Side-chain swaps in a minibinder against a glyoxalase-domain protein

The target was a glyoxalase/fosfomycin resistance/dioxygenase domain-containing protein from Alphaproteobacteria: MRPFIPARNFTLSQEFYEALGFNVTVVAPRIATVVASDGKSGFLLQNFYQKDLAENLMMQIIVPDVDAWWAHIQSLSLPERFGVNAPKSPVAEAWGMRVAYVWDPSGVLWHIASKA

The starting binder was a helical miniprotein of 94 residues: SDEAAAAFGFDSAEDLLATGLRMLQNLAESGDSLDPVVDFMVRAARANGFKDELTEEVILSAARRFLEENPGISEEDRRKIMAAAREFYRRLRS

This is the structural model for those sequences.
């Protein structure tokens, strides 16, 4: 099953994922594909929004090096650019991953994770 | 574009059909043209190597099952979705 990630502001969410390094392509008037640079991880972004859906949605992407991702994320000034909660730096979690936490402009929480 | 369709990895032909049918429903409900989704599905099916397993019966059966599972879809939108599924098959074979 492919996730359809909601967007309160469809254009702003596209810009957010592009800033993070995803390849974003609008494939239909209300739908964009969002693909990680390695071509393996992808989801759909939809121009549809319900607050409870977005704010209770947690997504995970597993990356080779979360610390490299974190350095990139820090360079983006996401709160100032996108009005999002300040992202949280990687921490070791009890399940054996190092995880950074990033909120998108619709309130979707991303776990950016690599092996500890 | 071709690059976007090729880059979006589907796990199976079933994954592509389920995703595509939901995309078709979303656009039909908003009154948008379904052609961009049909084009995306054809390009994704080719890029992922699903052409041979996506027979007419597989495609139309998936579309009928999708419509049965979603009884709230209007009669007009059902007709548009079925037409898009037939067009997907036709373009995939051309």
């Amino acid at each position: 099953m492919r996730p359809f990630i909601p967007a309160r502001n469809f254009t702003l969410s596209q810009e957010f994922y592009e800033a993070l390094g995803f390849n974003v392509t609008v494939v239909a008037p209300r739908i964009a594909t969002v693909v990680a640079s390695d071509g393996k991880s992808g989801f759909l972004l939809q121009n549809f929004y319900q607050k409870d859906l977005a704010e209770n949605l947690m997504m995970q992407i597993i990356v080779p090096d979360v610390d490299a991702w974190w350095a990139h994320i820090q360079s983006l000034s996401l709160p100032e650019r996108f009005g999002v909660n300040a992202p949280k730096s990687p921490v070791a979690e009890a399940w054996g991953m190092r995880v950074a936490y990033v909120w998108d402009p619709s309130g979707v929480l991303w776990h950016i994770a690599s092996k500890a | 574009s071709d690059e976007a369709a090729a880059a979006f990895g589907f796990d199976s032909a079933e994954d592509l059909l389920a995703t595509g049918l939901r995309m078709l429903q979303n656009l039909a409900e908003s009154g948008d043209s379904l052609d961009p989704v049909v084009d995306f599905m054809v390009r994704a099916a080719r890029a992922n190597g699903f052409k041979d397993e996506l027979t007419e019966e597989v495609i139309l059966s998936a579309a009928r099952r999708f419509l049965e599972e979603n009884p709230g879809i209007s009669e007009e939108d059902r007709r548009k979705i079925m037409a898009a599924a037939r067009e997907f098959y036709r373009r995939l074979r051309s």

The site lay across the target's strands, where Phe4, Val27, Ile31, Thr33, Val35 and Leu44 formed a largely hydrophobic surface, bordered by loops bearing Arg2, Arg30 and Phe48. The binder met it with its first three helices and their connecting loops. All structures and binding effects here were computed, not measured. Each design was made from the best so far, the parent.

The first design was G9R/D15S/S30N. Binder Gly9 had a backbone hydrogen bond to target Arg2, Asp15 had a salt bridge to the same arginine, and Ser30 grazed target Arg30. Predicted binding was weaker, and the model could not place the binder reliably. Losing the salt bridge was a plausible cause, though the swaps were not separated.

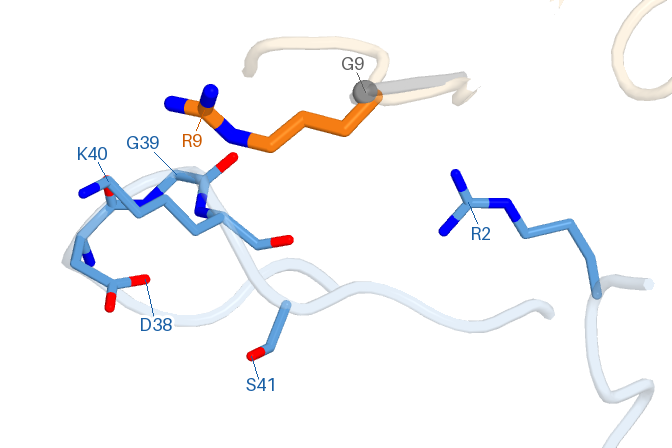
G9R overlaid on the parent's pose near target Arg2 and Asp38 to Ser41, with the old side chain gray, the new one orange and target residues blue. Only one of the repeated predictions is pictured each time, with dashes for its possible hydrogen bonds; the text counts only contacts that most of the models share.

F10S changed a binder loop residue that only brushed target Arg2. It ranked lower, with no dependable placement. So slight a contact hardly explained that; the ring may have supported the binder's own loop.

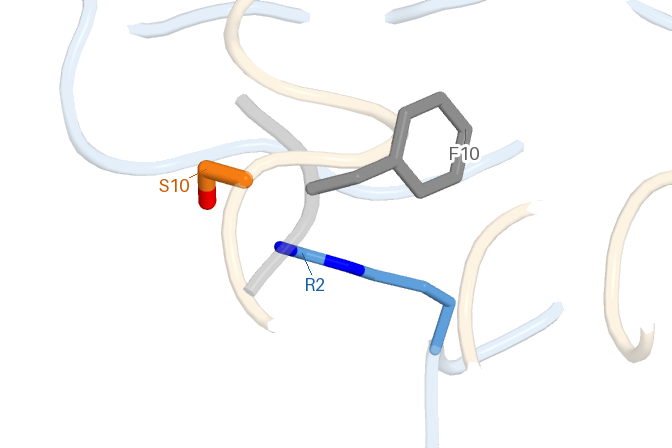
F10S on the parent's pose, beside target Arg2.

In F8V/G9W/M23A, the Gly9 swap was joined by changes to binder Phe8, which nestled among target Arg2, Thr33, Val35, Gly42, Phe43 and Leu44, and binder Met23, which rested on target Phe4 and Ile31. The set was expected to hurt binding. The pose became uncertain, perhaps because valine and alanine left hydrophobic surface uncovered.

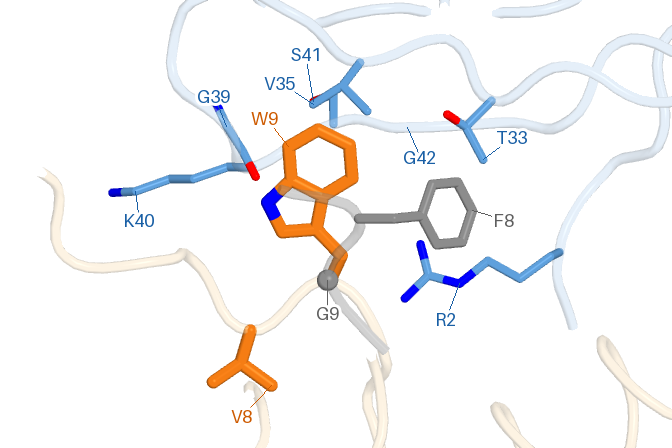
G9W and F8V on the parent's pose, near target Arg2, Thr33, Val35 and Gly39.

D11E lengthened another binder aspartate that paired with target Arg2. Predicted binding was essentially unchanged, and the parent stayed. The glutamate scarcely reached the arginine, while binder Asp32 gained a salt bridge to target Arg30, possibly in compensation.

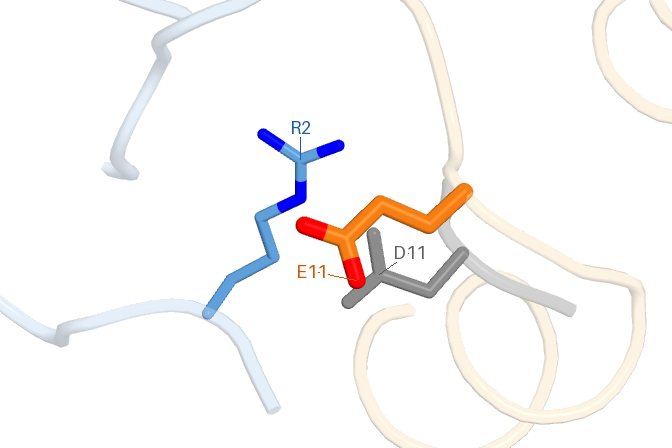
D11E beside target Arg2.

D11Q/T19S/M23V neutralized that aspartate and shortened both binder Met23 and Thr19, the latter in light contact with target Arg2, Phe4 and Leu44. The design ranked lower and had no clear binding mode. Lost charge or reduced packing could each have been responsible.

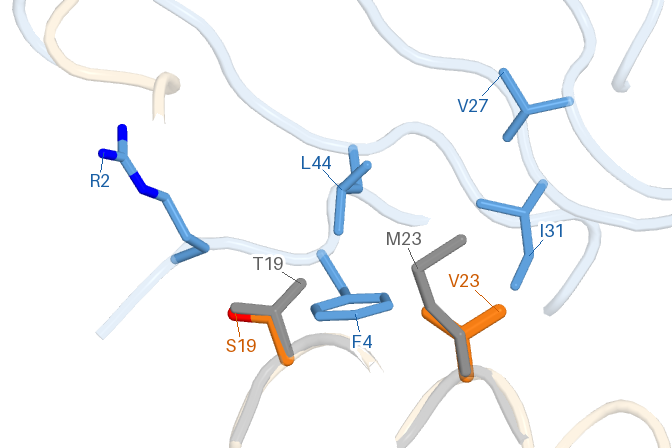
M23V and T19S on the parent's pose, with target Arg2, Phe4, Ile31 and Leu44.

S30Q/P36L enlarged binder Ser30, near target Arg30, and binder Pro36, which sat against target Ala28. It ranked about level with the parent and was not kept. Gln30 now leaned on the arginine and Leu36 kept the alanine contact. Binder Phe10 settled against target Arg2, and binder Asp15 and Thr19 hydrogen-bonded to the backbone of target Met1 and Arg2, respectively. Extra contacts alone were apparently not enough.

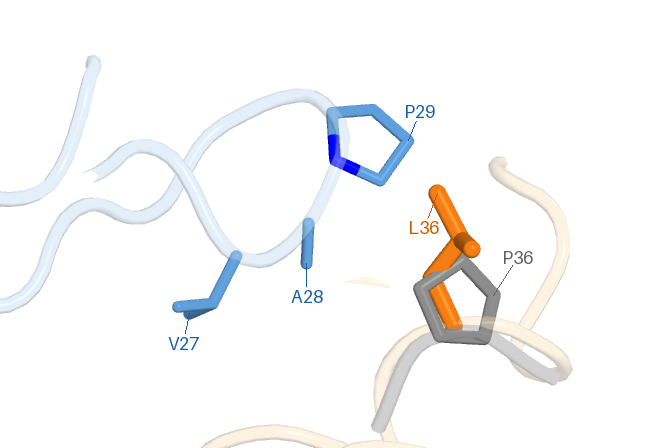
P36L beside target Val27, Ala28 and Pro29.

G9W/P36F put aromatic rings at the binder positions touching target Arg2 and Ala28. The pair was predicted to diminish binding, and no trustworthy pose emerged. Either ring might have been too bulky for its surroundings.

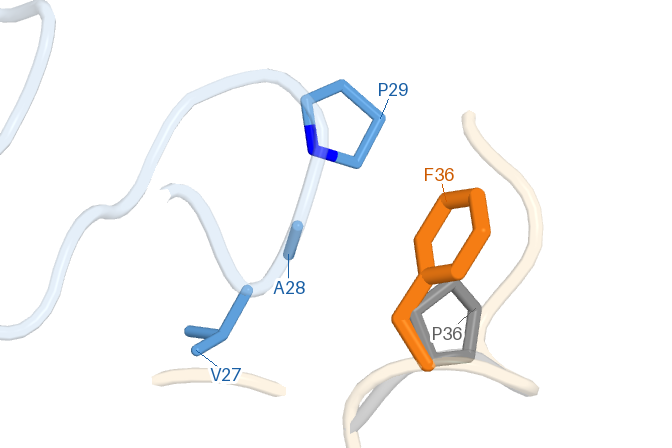
P36F on the parent's pose, near target Val27, Ala28 and Pro29.

F8Y/D32Y/F40L altered binder Phe8 in its pocket, Asp32 at the fringe of target Pro29 and Arg30, and binder Phe40, which covered target Val27 and Thr33. By the model, it was less likely to bind. With its placement unresolved, I could only suspect that the pocket disfavored a hydroxyl or that leucine covered less of the strands.

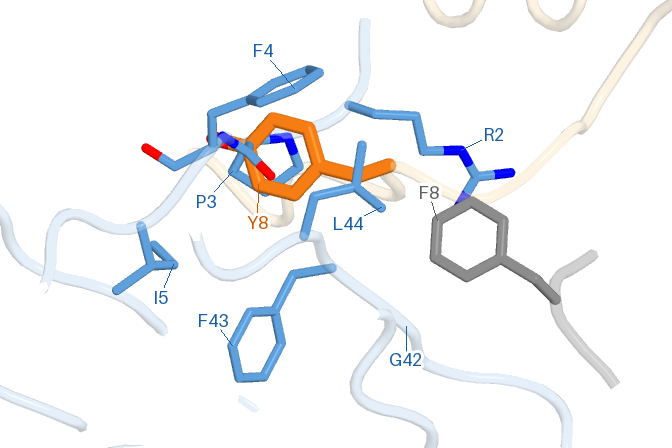
F8Y on the parent's pose, among target Arg2, Phe4, Gly42, Phe43 and Leu44.

A7Y/F8Y/F40T changed the same two phenylalanines along with binder Ala7, which skimmed target Val35 and Gly39. Predicted binding was weaker and the pose ill defined. This fitted a need for those phenylalanines without isolating either.

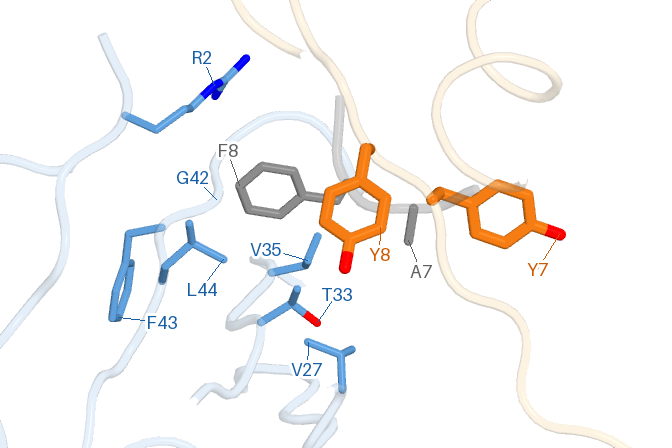
F8Y and A7Y on the parent's pose, near target Arg2, Thr33, Val35 and Leu44.

A7E/D15L/D32M added an acid near target Val35 and removed those near target Arg2 and Arg30. It ranked lower and could not be placed with confidence. Taking carboxylates away from a site bordered by arginines may have spoiled the charge match.

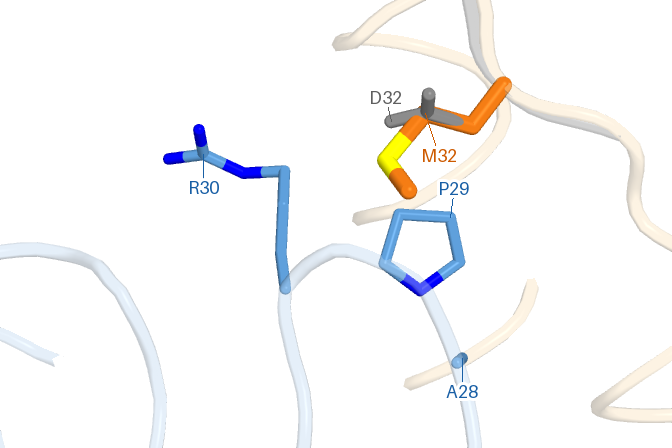
D32M on the parent's pose, beside target Ala28, Pro29 and Arg30.

T19W/D32K replaced two lightly engaged binder residues, one over target Arg2, Phe4 and Leu44, the other by target Pro29 and Arg30. The swaps were expected to hurt, and left no reliable complex. Tryptophan may have crowded the interface, or lysine may have repelled target Arg30.

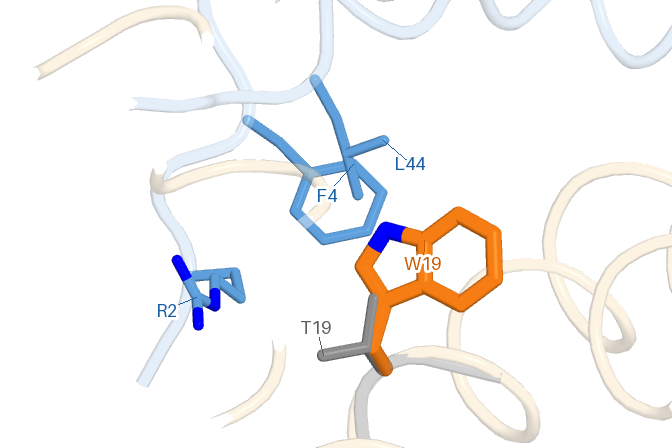
T19W on the parent's pose, with target Arg2, Phe4 and Leu44.

L27S/S30N changed binder Leu27, which lay against target Arg30 and Ile31, and the serine grazing that arginine. The pair was predicted to boost binding and became the parent. Ser27 only brushed target Ala28 and Ile31, but binder Asn30 packed against target Arg30, binder Asp32 formed a salt bridge with it, and binder Asn26 met target Ile31. Removing the leucine may have let polar neighbors gather around the arginine, though neither swap was tested alone.

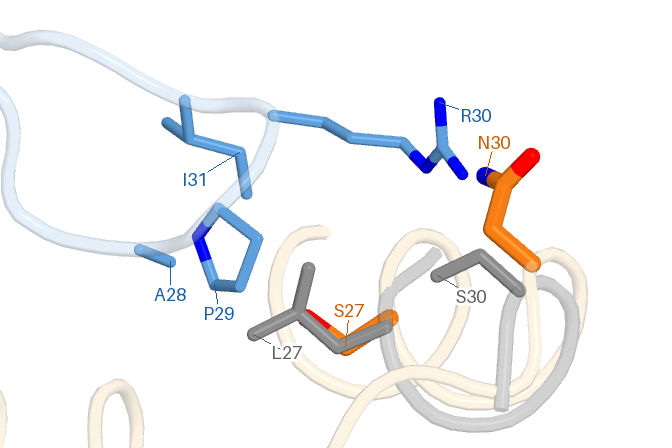
L27S and S30N with target Ala28, Pro29, Arg30 and Ile31.

F8V/S27N shrank the binder's pocket-filling phenylalanine and replaced its new serine near target Ala28 and Ile31. Predicted binding was far weaker, with no settled pose. An underfilled pocket seemed the likeliest reason, since every design lacking Phe8 had ranked lower, albeit always with other swaps.

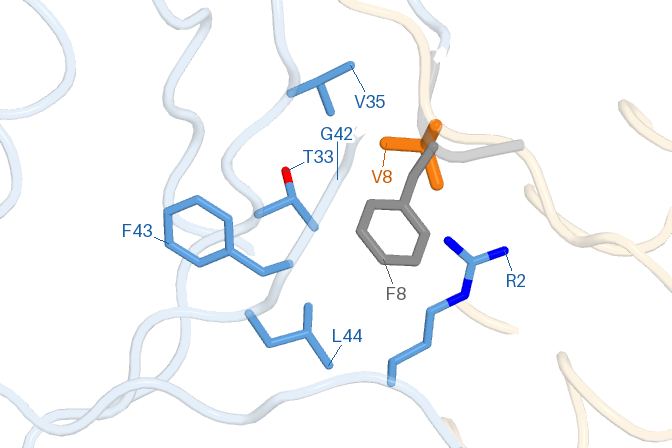
F8V on the parent's pose, among target Arg2, Thr33, Val35 and Leu44.

N30P replaced the binder asparagine lying against target Arg30. It ranked lower. The proline made no lasting target contact, binder Asp32 lost its packing against target Pro29, and binder Asn26 traded target Ile31 for a hydrogen bond to target Gln46. Proline lacks a backbone NH and may have distorted this end of helix 2.

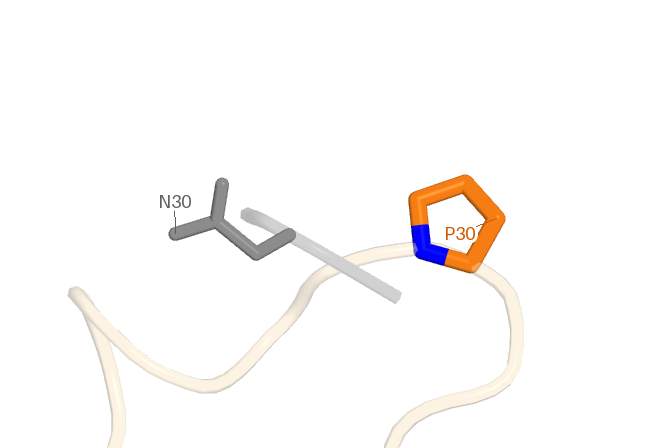
N30P with the parent laid onto the new pose and no target residue close enough to draw.

E14D shortened a binder glutamate that had no persistent contact with the target. Predicted binding stayed about the same, and the parent was retained. The aspartate was equally disengaged, presumably why it mattered little.

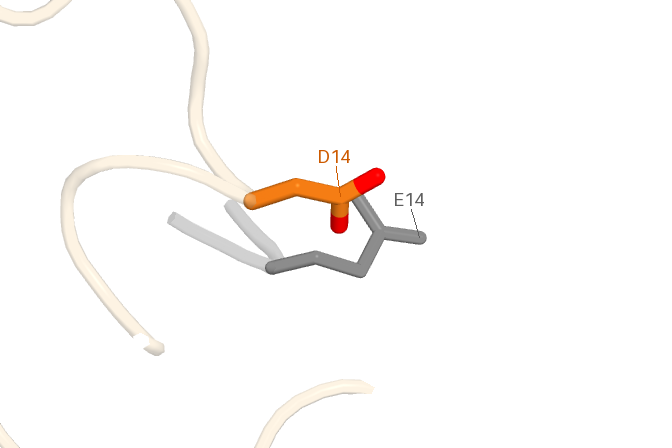
E14D, with no target residue close enough to draw.

S1D/D11E/T19I changed binder Ser1, which just reached target Thr25, and binder Asp11 and Thr19, which respectively paired with and packed against target Arg2. The design was far less likely to bind, by the model, and its pose was uncertain. D11E had been neutral in the earlier parent, so suspicion fell on the other swaps, especially the loss of the threonine hydroxyl within the interface.

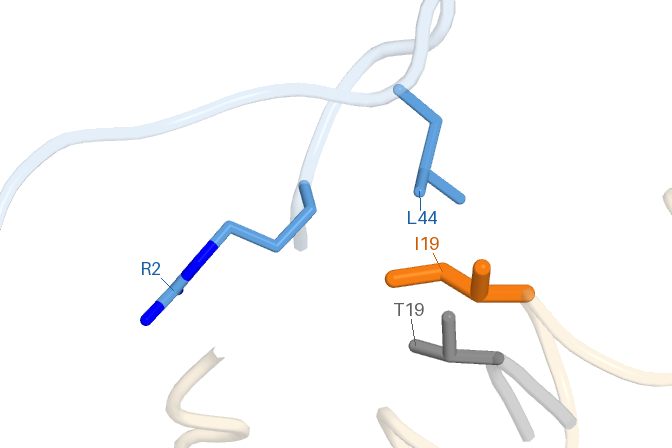
T19I with target Arg2 and Leu44.

N26F/A44V/V58T replaced binder Asn26, which rested on target Ile31, and two binder residues with no stable target contact. Predicted binding was far stronger, and this became the parent. Phe26 spread across target Arg30, Ile31, Gln46 and Phe48, while binder Val44 and Thr58 stayed out of the interface. The ring's broad packing probably drove the gain, although effects of the other two on the fold could not be excluded.

Elsewhere, target Arg2 lost its salt bridges to binder Asp11 and Asp15 and its packing with binder Thr19. In their place came the Phe10 contact and backbone hydrogen bonds seen with S30Q/P36L, where they had brought no net gain.

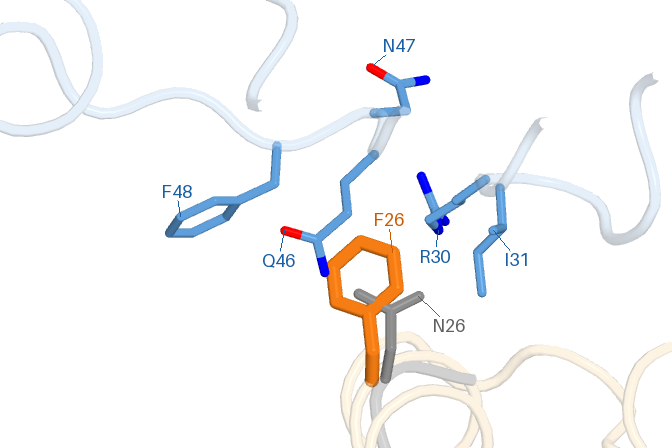
N26F among target Arg30, Ile31, Gln46, Asn47 and Phe48.

G9R alone replaced the binder glycine whose backbone bonded to target Arg2. It was expected to help binding and was carried forward. Arg9 kept that bond and added no contact, so the contacts did not explain the gain. With G9R and S30N both now seen in higher-ranking designs, D15S looked the likeliest liability in the first design, though the parents differed.

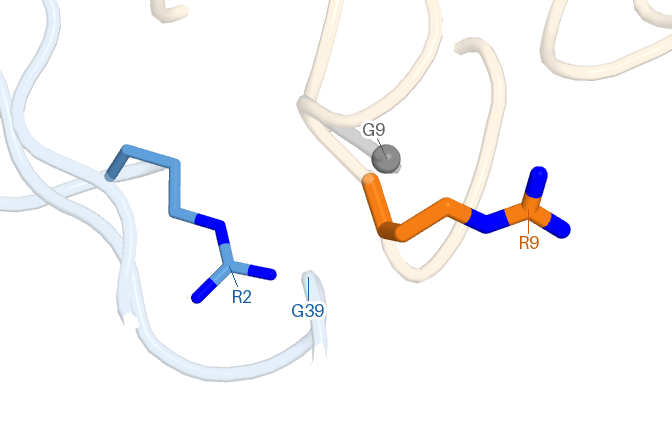
G9R beside target Arg2 and Gly39.

That design was the best overall. Carrying G9R/N26F/L27S/S30N/A44V/V58T, it ranked far higher than the start and had a confidently predicted interface: SDEAAAAFRFDSAEDLLATGLRMLQFSAENGDSLDPVVDFMVRVARANGFKDELTEETILSAARRFLEENPGISEEDRRKIMAAAREFYRRLRS

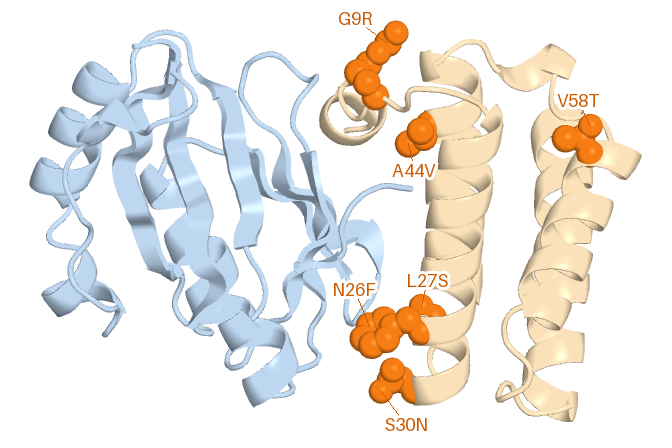
The final complex, with the target pale blue, the binder pale orange and side chains that differ from the start as orange spheres.

The predictions favored a binder that covered this target's strands with large hydrophobic side chains: Phe8 in the pocket by target Val35 and Leu44, Met23 over target Phe4 and Ile31, Phe40 on target Val27 and Thr33, and Phe26 reaching target Phe48. At the borders they favored polar partners. Binder Asn30 and Asp32 engaged target Arg30, with a small serine at binder position 27. Binder Asp15 and Thr19 bonded to the target's N-terminal backbone, while binder Phe10 and the backbone of Arg9 held target Arg2, whose salt bridges appeared dispensable in the best designs.

The clearest things to avoid, from single swaps, were serine at binder position 10 and proline at 30. Combined swaps also argued, less directly, against replacing the binder's Phe8, Thr19 or Phe40, shortening Met23, placing tryptophan at position 9, or removing the acids at 15 and 32.